# Fitting a minibinder around an exposed tyrosine

A tyrosine sits on a loop of the DUF2769 domain-containing protein from Bacillota, offering a binder an aromatic ring to lean against and a hydroxyl for hydrogen bonding. Nearby helices add hydrophobic surface and several arginines. Our 64-residue minibinder meets this site with a β-sheet and its loops.

Target sequence: MEEATQPKVCRCLLRDMTGENDYLRSVERYRATMPRRLRTPDALYETRLACCRDCEALQNGTCMQCGCYVEMRAARSDMHCPLTEPRW

Starting binder: HETRNLFVKMPDGTERWVHAELIMGDEVARIFRYIDKDNNMYGIIEYKETGEIELLFMIKLPQQ

This is the structural model for those sequences.
């Protein structure tokens, strides 16, 4: 198998592609900085991310519909999935 | 679409200017994407209240 035939993309969340501790701390800081009204509750946040894990638009932690990092967009309670038929 | 030059502490501990694309913003922060020559993708956040810039992550994008 040629090295050039490796997969071009990972349908992965960023947390699956980065070191566990440093990235997670940065995400939690961002979420903690938000006013409570804009901060997606923890259970809903994880539900949104689970939807993204199964979505064909997910590439390397990025939703290709909007170009946003899904873990950041999903953290905002005032946002919704950018697909024409939203999944959350 | 919109870009900014940002002074970022890189994973190797050095600080340098990077030319990054604004991908998302809200009332508390702006979030940017930078992709270097080695196909590493960086997430960078700027907090609006303090002006602080933080590296969120660096991942190596899969190669063809």

All structures and binding outcomes here come from computation, and none has been measured.

That tyrosine is the target's Tyr69, initially surrounded by the binder's Ile23, Ile31, Arg33, Met41 and Phe57. Each candidate changes the binder and is compared with the running best, beginning with the starting design.

## The sheet face and the tail

D26L+E54K+L56P scores far below the starting design. No reliable pose emerges, so only the old contacts can guide us. Binder Asp26 and Glu54 form salt bridges with target Arg76 and Arg29, respectively, while binder Leu56 rests against target Ser26 and Met72. Removing one negative charge, reversing another and putting proline in a strand could each do harm.

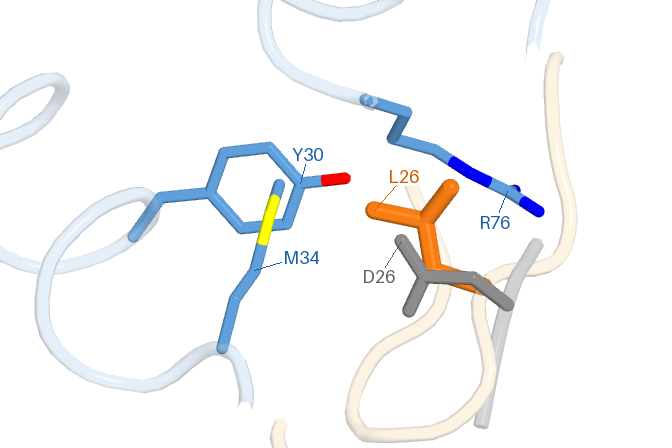
D26L, laid onto the earlier pose, with the old side chain in gray, the new one in orange and target Tyr30, Met34 and Arg76 in blue. Here and below, any dashes link polar atoms that lie close in one sampled model; the text goes by what most predictions agree on, which may be fewer bonds.

F57I, in strand 5, is predicted to bind worse. The phenylalanine touches target Leu14, Thr18, Tyr23 and Tyr69, and the smaller isoleucine keeps all but Tyr69. The backbone of binder Tyr42 also loses its hydrogen bond to that tyrosine. A flat ring may fit here better than a branched chain, at least in this design.

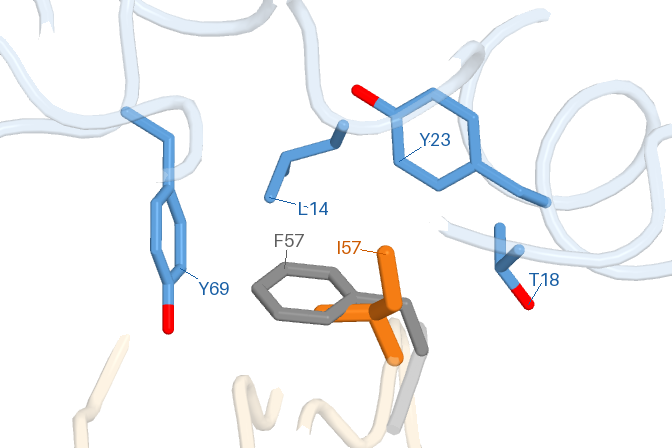
F57I beside target Leu14, Thr18, Tyr23 and Tyr69.

With R33I+M41Y+Q64W, the design is expected to be a much weaker binder, and its placement is uncertain. Isoleucine cannot reproduce the hydrogen bond from binder Arg33 to the backbone of target Gly67. The other changes add bulk beside target Tyr69 and Lys8, so the cause cannot be isolated.

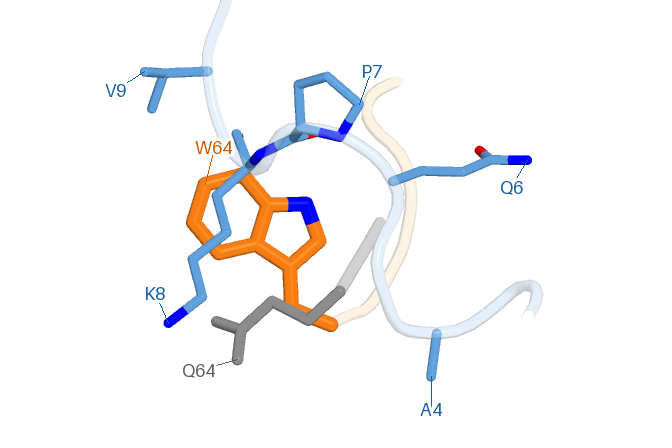
Q64W, laid onto the earlier pose, near target Pro7, Lys8 and Val9.

Q63H scores about level with the running best, which stays in place. In the binder's tail, glutamine only grazes target Pro7 and histidine only grazes Lys8, suggesting that neither contributes much.

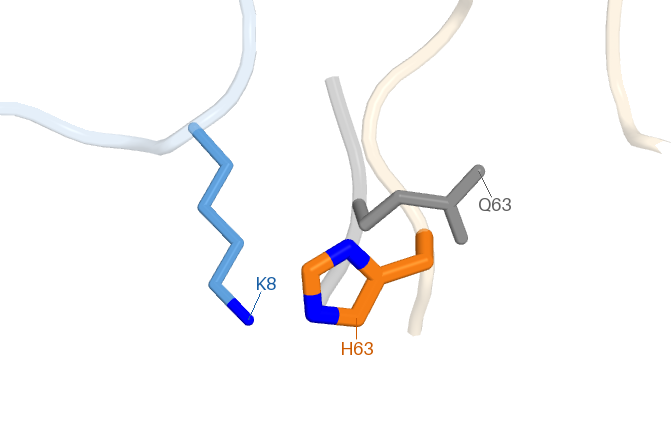
Q63H next to target Lys8.

G43M, in strand 4, is predicted to bind more weakly. Glycine hardly reaches the target, whereas methionine lies against its Tyr69 and Met72. Elsewhere, however, binder Met24 and Gly25 lose contact with target Arg76. Making room for a long side chain may cost more than its new contacts repay.

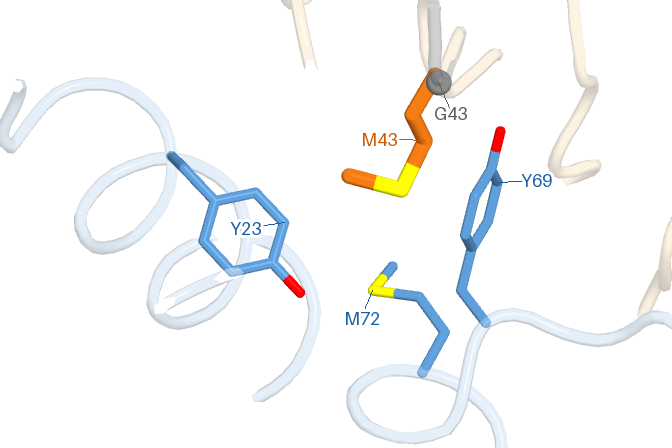
G43M with target Tyr23, Tyr69 and Met72.

F57W scores below the running best. The larger ring trades target Thr18 for Met72, and farther away, binder Tyr47 loses its packing and hydrogen bond with target Tyr30. The extra bulk may disturb how the sheet sits.

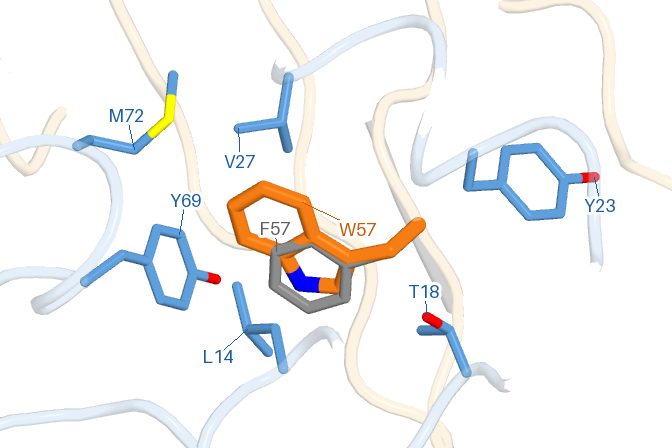
F57W among target Leu14, Thr18, Tyr23, Tyr69 and Met72.

## Strand positions on and off the interface

E21V is predicted to bind better and becomes the running best. Neither residue makes lasting contact with the target from this spot in strand 2, so contacts do not explain the gain. Valine favors β-strands and might steady the one carrying binder Ile23, Met24 and Asp26.

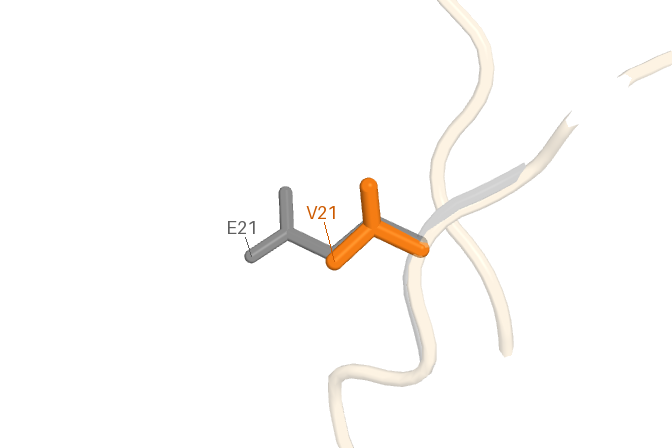
E21V, with no target residue close enough to draw.

F57I, now alongside Val21, scores far below the running best. This time isoleucine keeps the same target neighbors as phenylalanine, including Tyr69, so losing that contact cannot be the general explanation. The losses lie elsewhere: binder Arg33 no longer leans on target Tyr69, nor binder Tyr47 on target Tyr30.

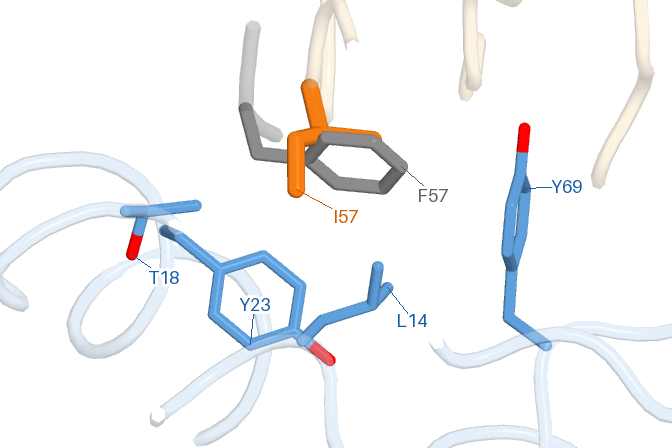
F57I with target Leu14, Thr18, Tyr23 and Tyr69 around it.

Y47W, in strand 4, is predicted to bind more tightly and is carried forward with Val21. Tyrosine contacts target Arg29, Tyr30 and Thr33 and hydrogen-bonds to the Tyr30 backbone. Tryptophan gives up that bond and covers Ser26, Arg29 and Tyr30 on the same helix, while binder Val28 also reaches Tyr30. The broad indole probably suits a surface formed by an aromatic ring and the long stem of an arginine.

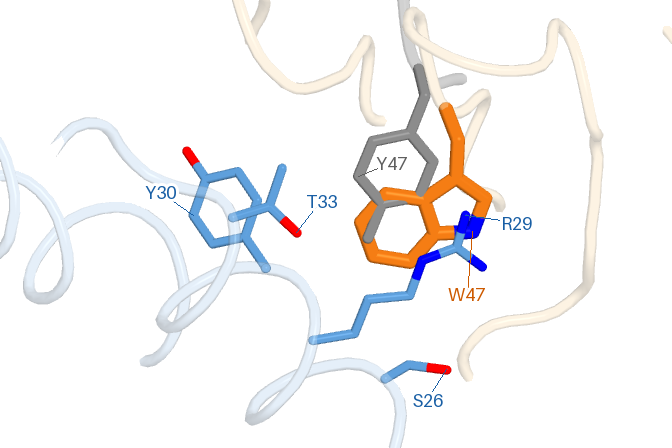
Y47W against target Ser26, Arg29, Tyr30 and Thr33.

On this Trp47 design, F57I is expected to give a much weaker binder. Isoleucine leaves target Leu14 and Thr18 for Met17, keeps Tyr23 and Tyr69, and hydrogen-bonds to Tyr69 through its backbone. The pose shifts, and binder Ile23 and Ile31 lose their hold on Tyr69. That rearrangement may outweigh the new bond.

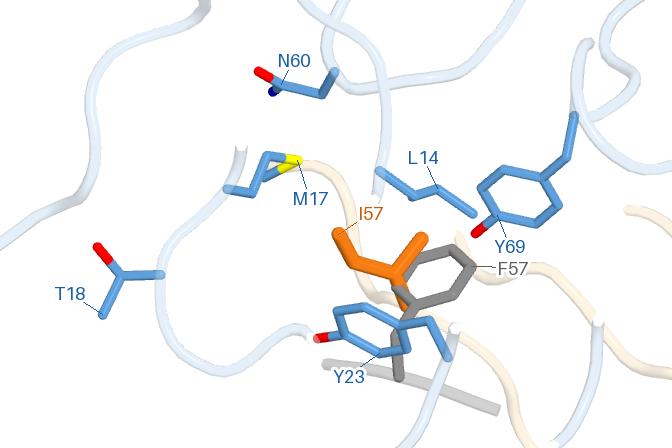
F57I near target Leu14, Met17, Thr18, Tyr23 and Tyr69.

Y34K leaves predicted binding essentially unchanged and is not kept. Neither side chain engages the target consistently from this strand 3 position, which may be why such different chemistry is tolerated.

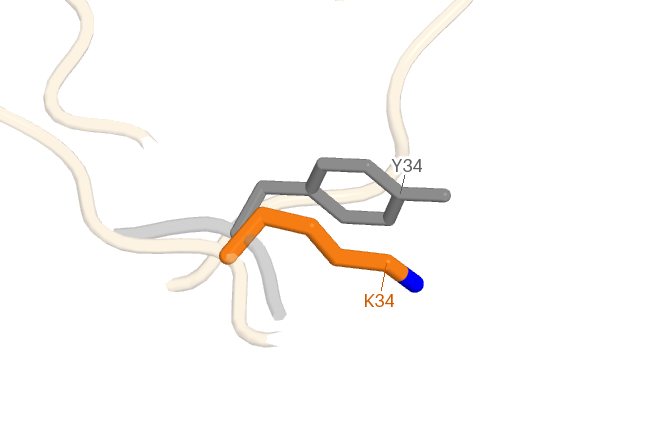
Y34K, with no target residue near enough to be shown.

## Hydrophobic patches and the surrounding loops

F7L+E27M+F57I scores above the running best, and all three changes are carried forward. Position 7, in strand 1, has no persistent target contact before or after. In the loop after strand 2, Met27 keeps the glutamate's contact with target Pro35 and adds Leu38, a natural partner for a flexible, nonpolar side chain. Ile57 touches target Leu14, Thr18 and Tyr23, while binder Leu56 picks up Tyr69.

F57I alone scores lower each time it is tried, so its companions probably offset its cost or alter how it fits. Met27 offers the more visible explanation, but no candidate separates it from Leu7.

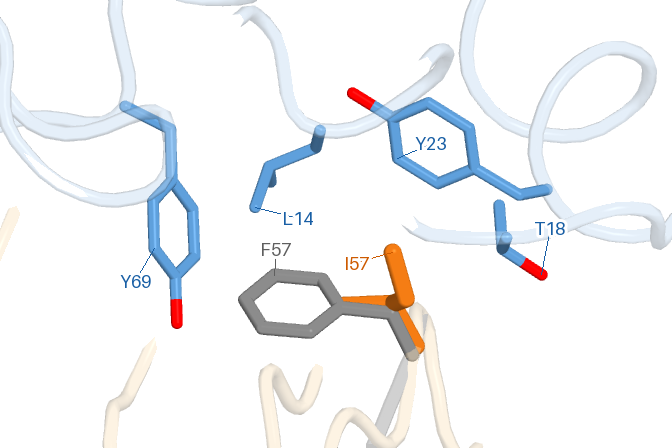
F57I facing target Leu14, Thr18, Tyr23 and Tyr69.

M24E+M41F+Y42W is predicted to bind far worse. Binder Met24 nestles against target Met72 and Arg73, whereas glutamate only skims Arg73 and Met79. Phe41 retains contact with target Tyr69 and the Trp42 backbone gains a hydrogen bond to it, but binder Arg33 loses its bond to target Gly67. Lost nonpolar packing at position 24 is a plausible cause, with no salt bridge forming to replace it, though the other changes may contribute.

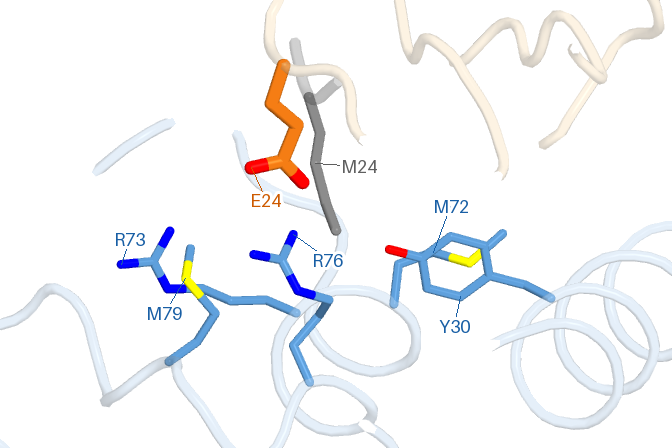
M24E near target Met72, Arg73, Arg76 and Met79.

I23T+V28D+I57F scores far below the running best. The restored phenylalanine reaches target Tyr69 and Met72, but Thr23 only brushes the Tyr69 that isoleucine rests against. Asp28 gives up valine's contacts with target Tyr30, Thr33 and Met34. Polar residues probably suit these greasy surfaces poorly, although the individual effects remain unknown.

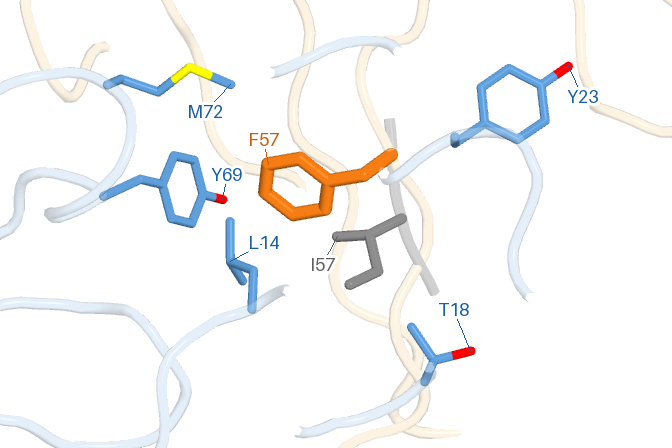
I57F among target Leu14, Thr18, Tyr23, Tyr69 and Met72.

R33Y+W47E+L56Y is expected to be a far weaker binder. It has no trustworthy pose from which to read new contacts. The changes remove the arginine that bonds to target Gly67, replace the indole over target Tyr30 with a charge, and enlarge a leucine lodged against target Tyr23 and Tyr69. Any of these could unseat the sheet.

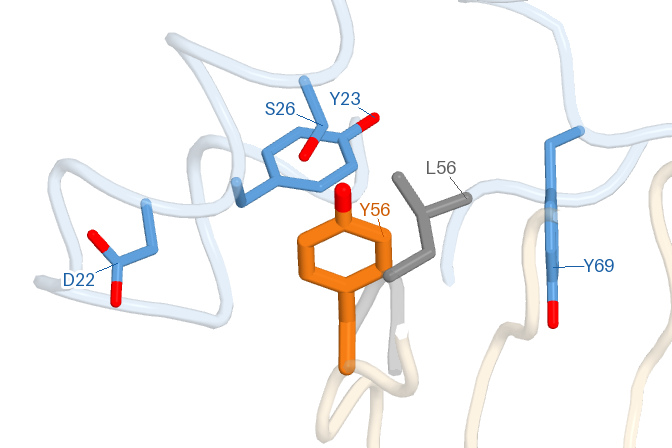
L56Y, laid onto the earlier pose, with target Asp22, Tyr23, Ser26 and Tyr69.

Y42I+W47T+P62Y is predicted to bind much more weakly, and the complex cannot be placed with confidence. In the running best, Tyr42 has only a glancing contact with target Tyr69, Trp47 covers the target helix, and Pro62 sits against target Lys8 and Val9. Threonine is probably too small to replace the indole, and losing proline may loosen the tail, but neither effect is isolated.

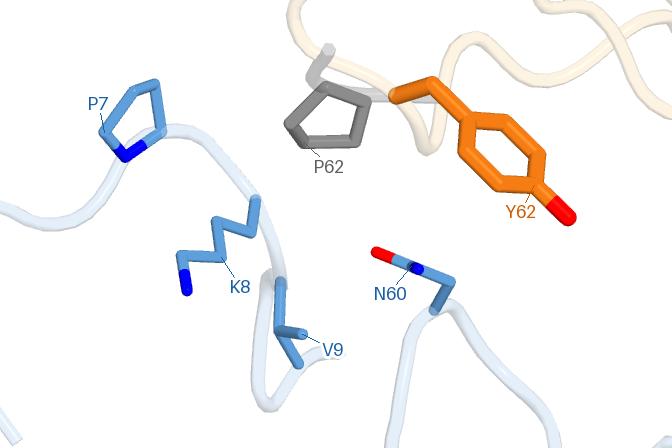
P62Y, laid onto the earlier pose, beside target Pro7, Lys8, Val9 and Asn60.

## The whole interface

The best design of the series carries F7L+E21V+E27M+Y47W+F57I. It is predicted to bind far better than the start, with a confidently modelled interface.

Its sequence: HETRNLLVKMPDGTERWVHAVLIMGDMVARIFRYIDKDNNMYGIIEWKETGEIELLIMIKLPQQ

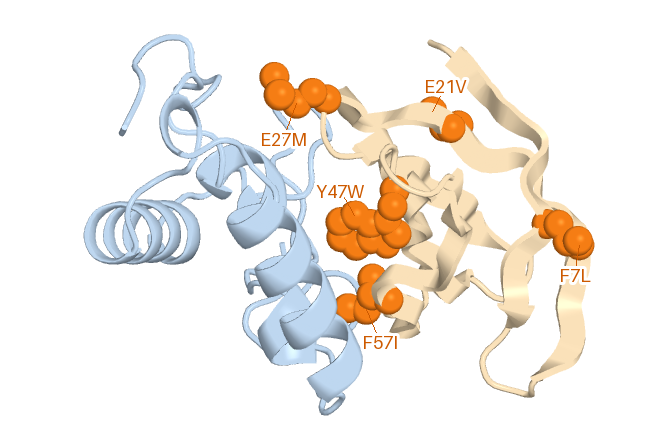
The final complex, with the target in pale blue, the binder in pale orange and side chains that differ from the start as orange spheres.

The predictions favor a broad hydrophobic face on the binder. Its Ile23, Ile31, Met41 and Leu56 surround target Tyr69, and its Met24 meets target Met72 and Arg73. A large aromatic at position 47 suits the helix bearing target Tyr30, and tryptophan there is the only interface change that scores higher on its own. Nonpolar residues at 27 and 28 extend the coverage toward target Met34, Pro35 and Leu38.

Position 57 presents a hydrophobic side chain to target Leu14, Thr18 and Tyr23, and its preferred shape depends on context. Phenylalanine scores above isoleucine and tryptophan in single changes, while isoleucine advances only alongside Leu7 and Met27. Away from the target, the predictions prefer valine to glutamate at 21.

Polar contacts complete the modelled interface: binder Asp26 pairs with target Arg76, binder Glu52 with target Arg29, and binder Arg33 with the backbone of target Gly67. Although the evidence comes from combined changes, the predictions argue against replacing Asp26 or Arg33, putting proline in strand 5, or placing acidic or small polar residues at 23, 24, 28 and 47. They also favor glycine over methionine at 43, where extra contact with the target comes with weaker predicted binding.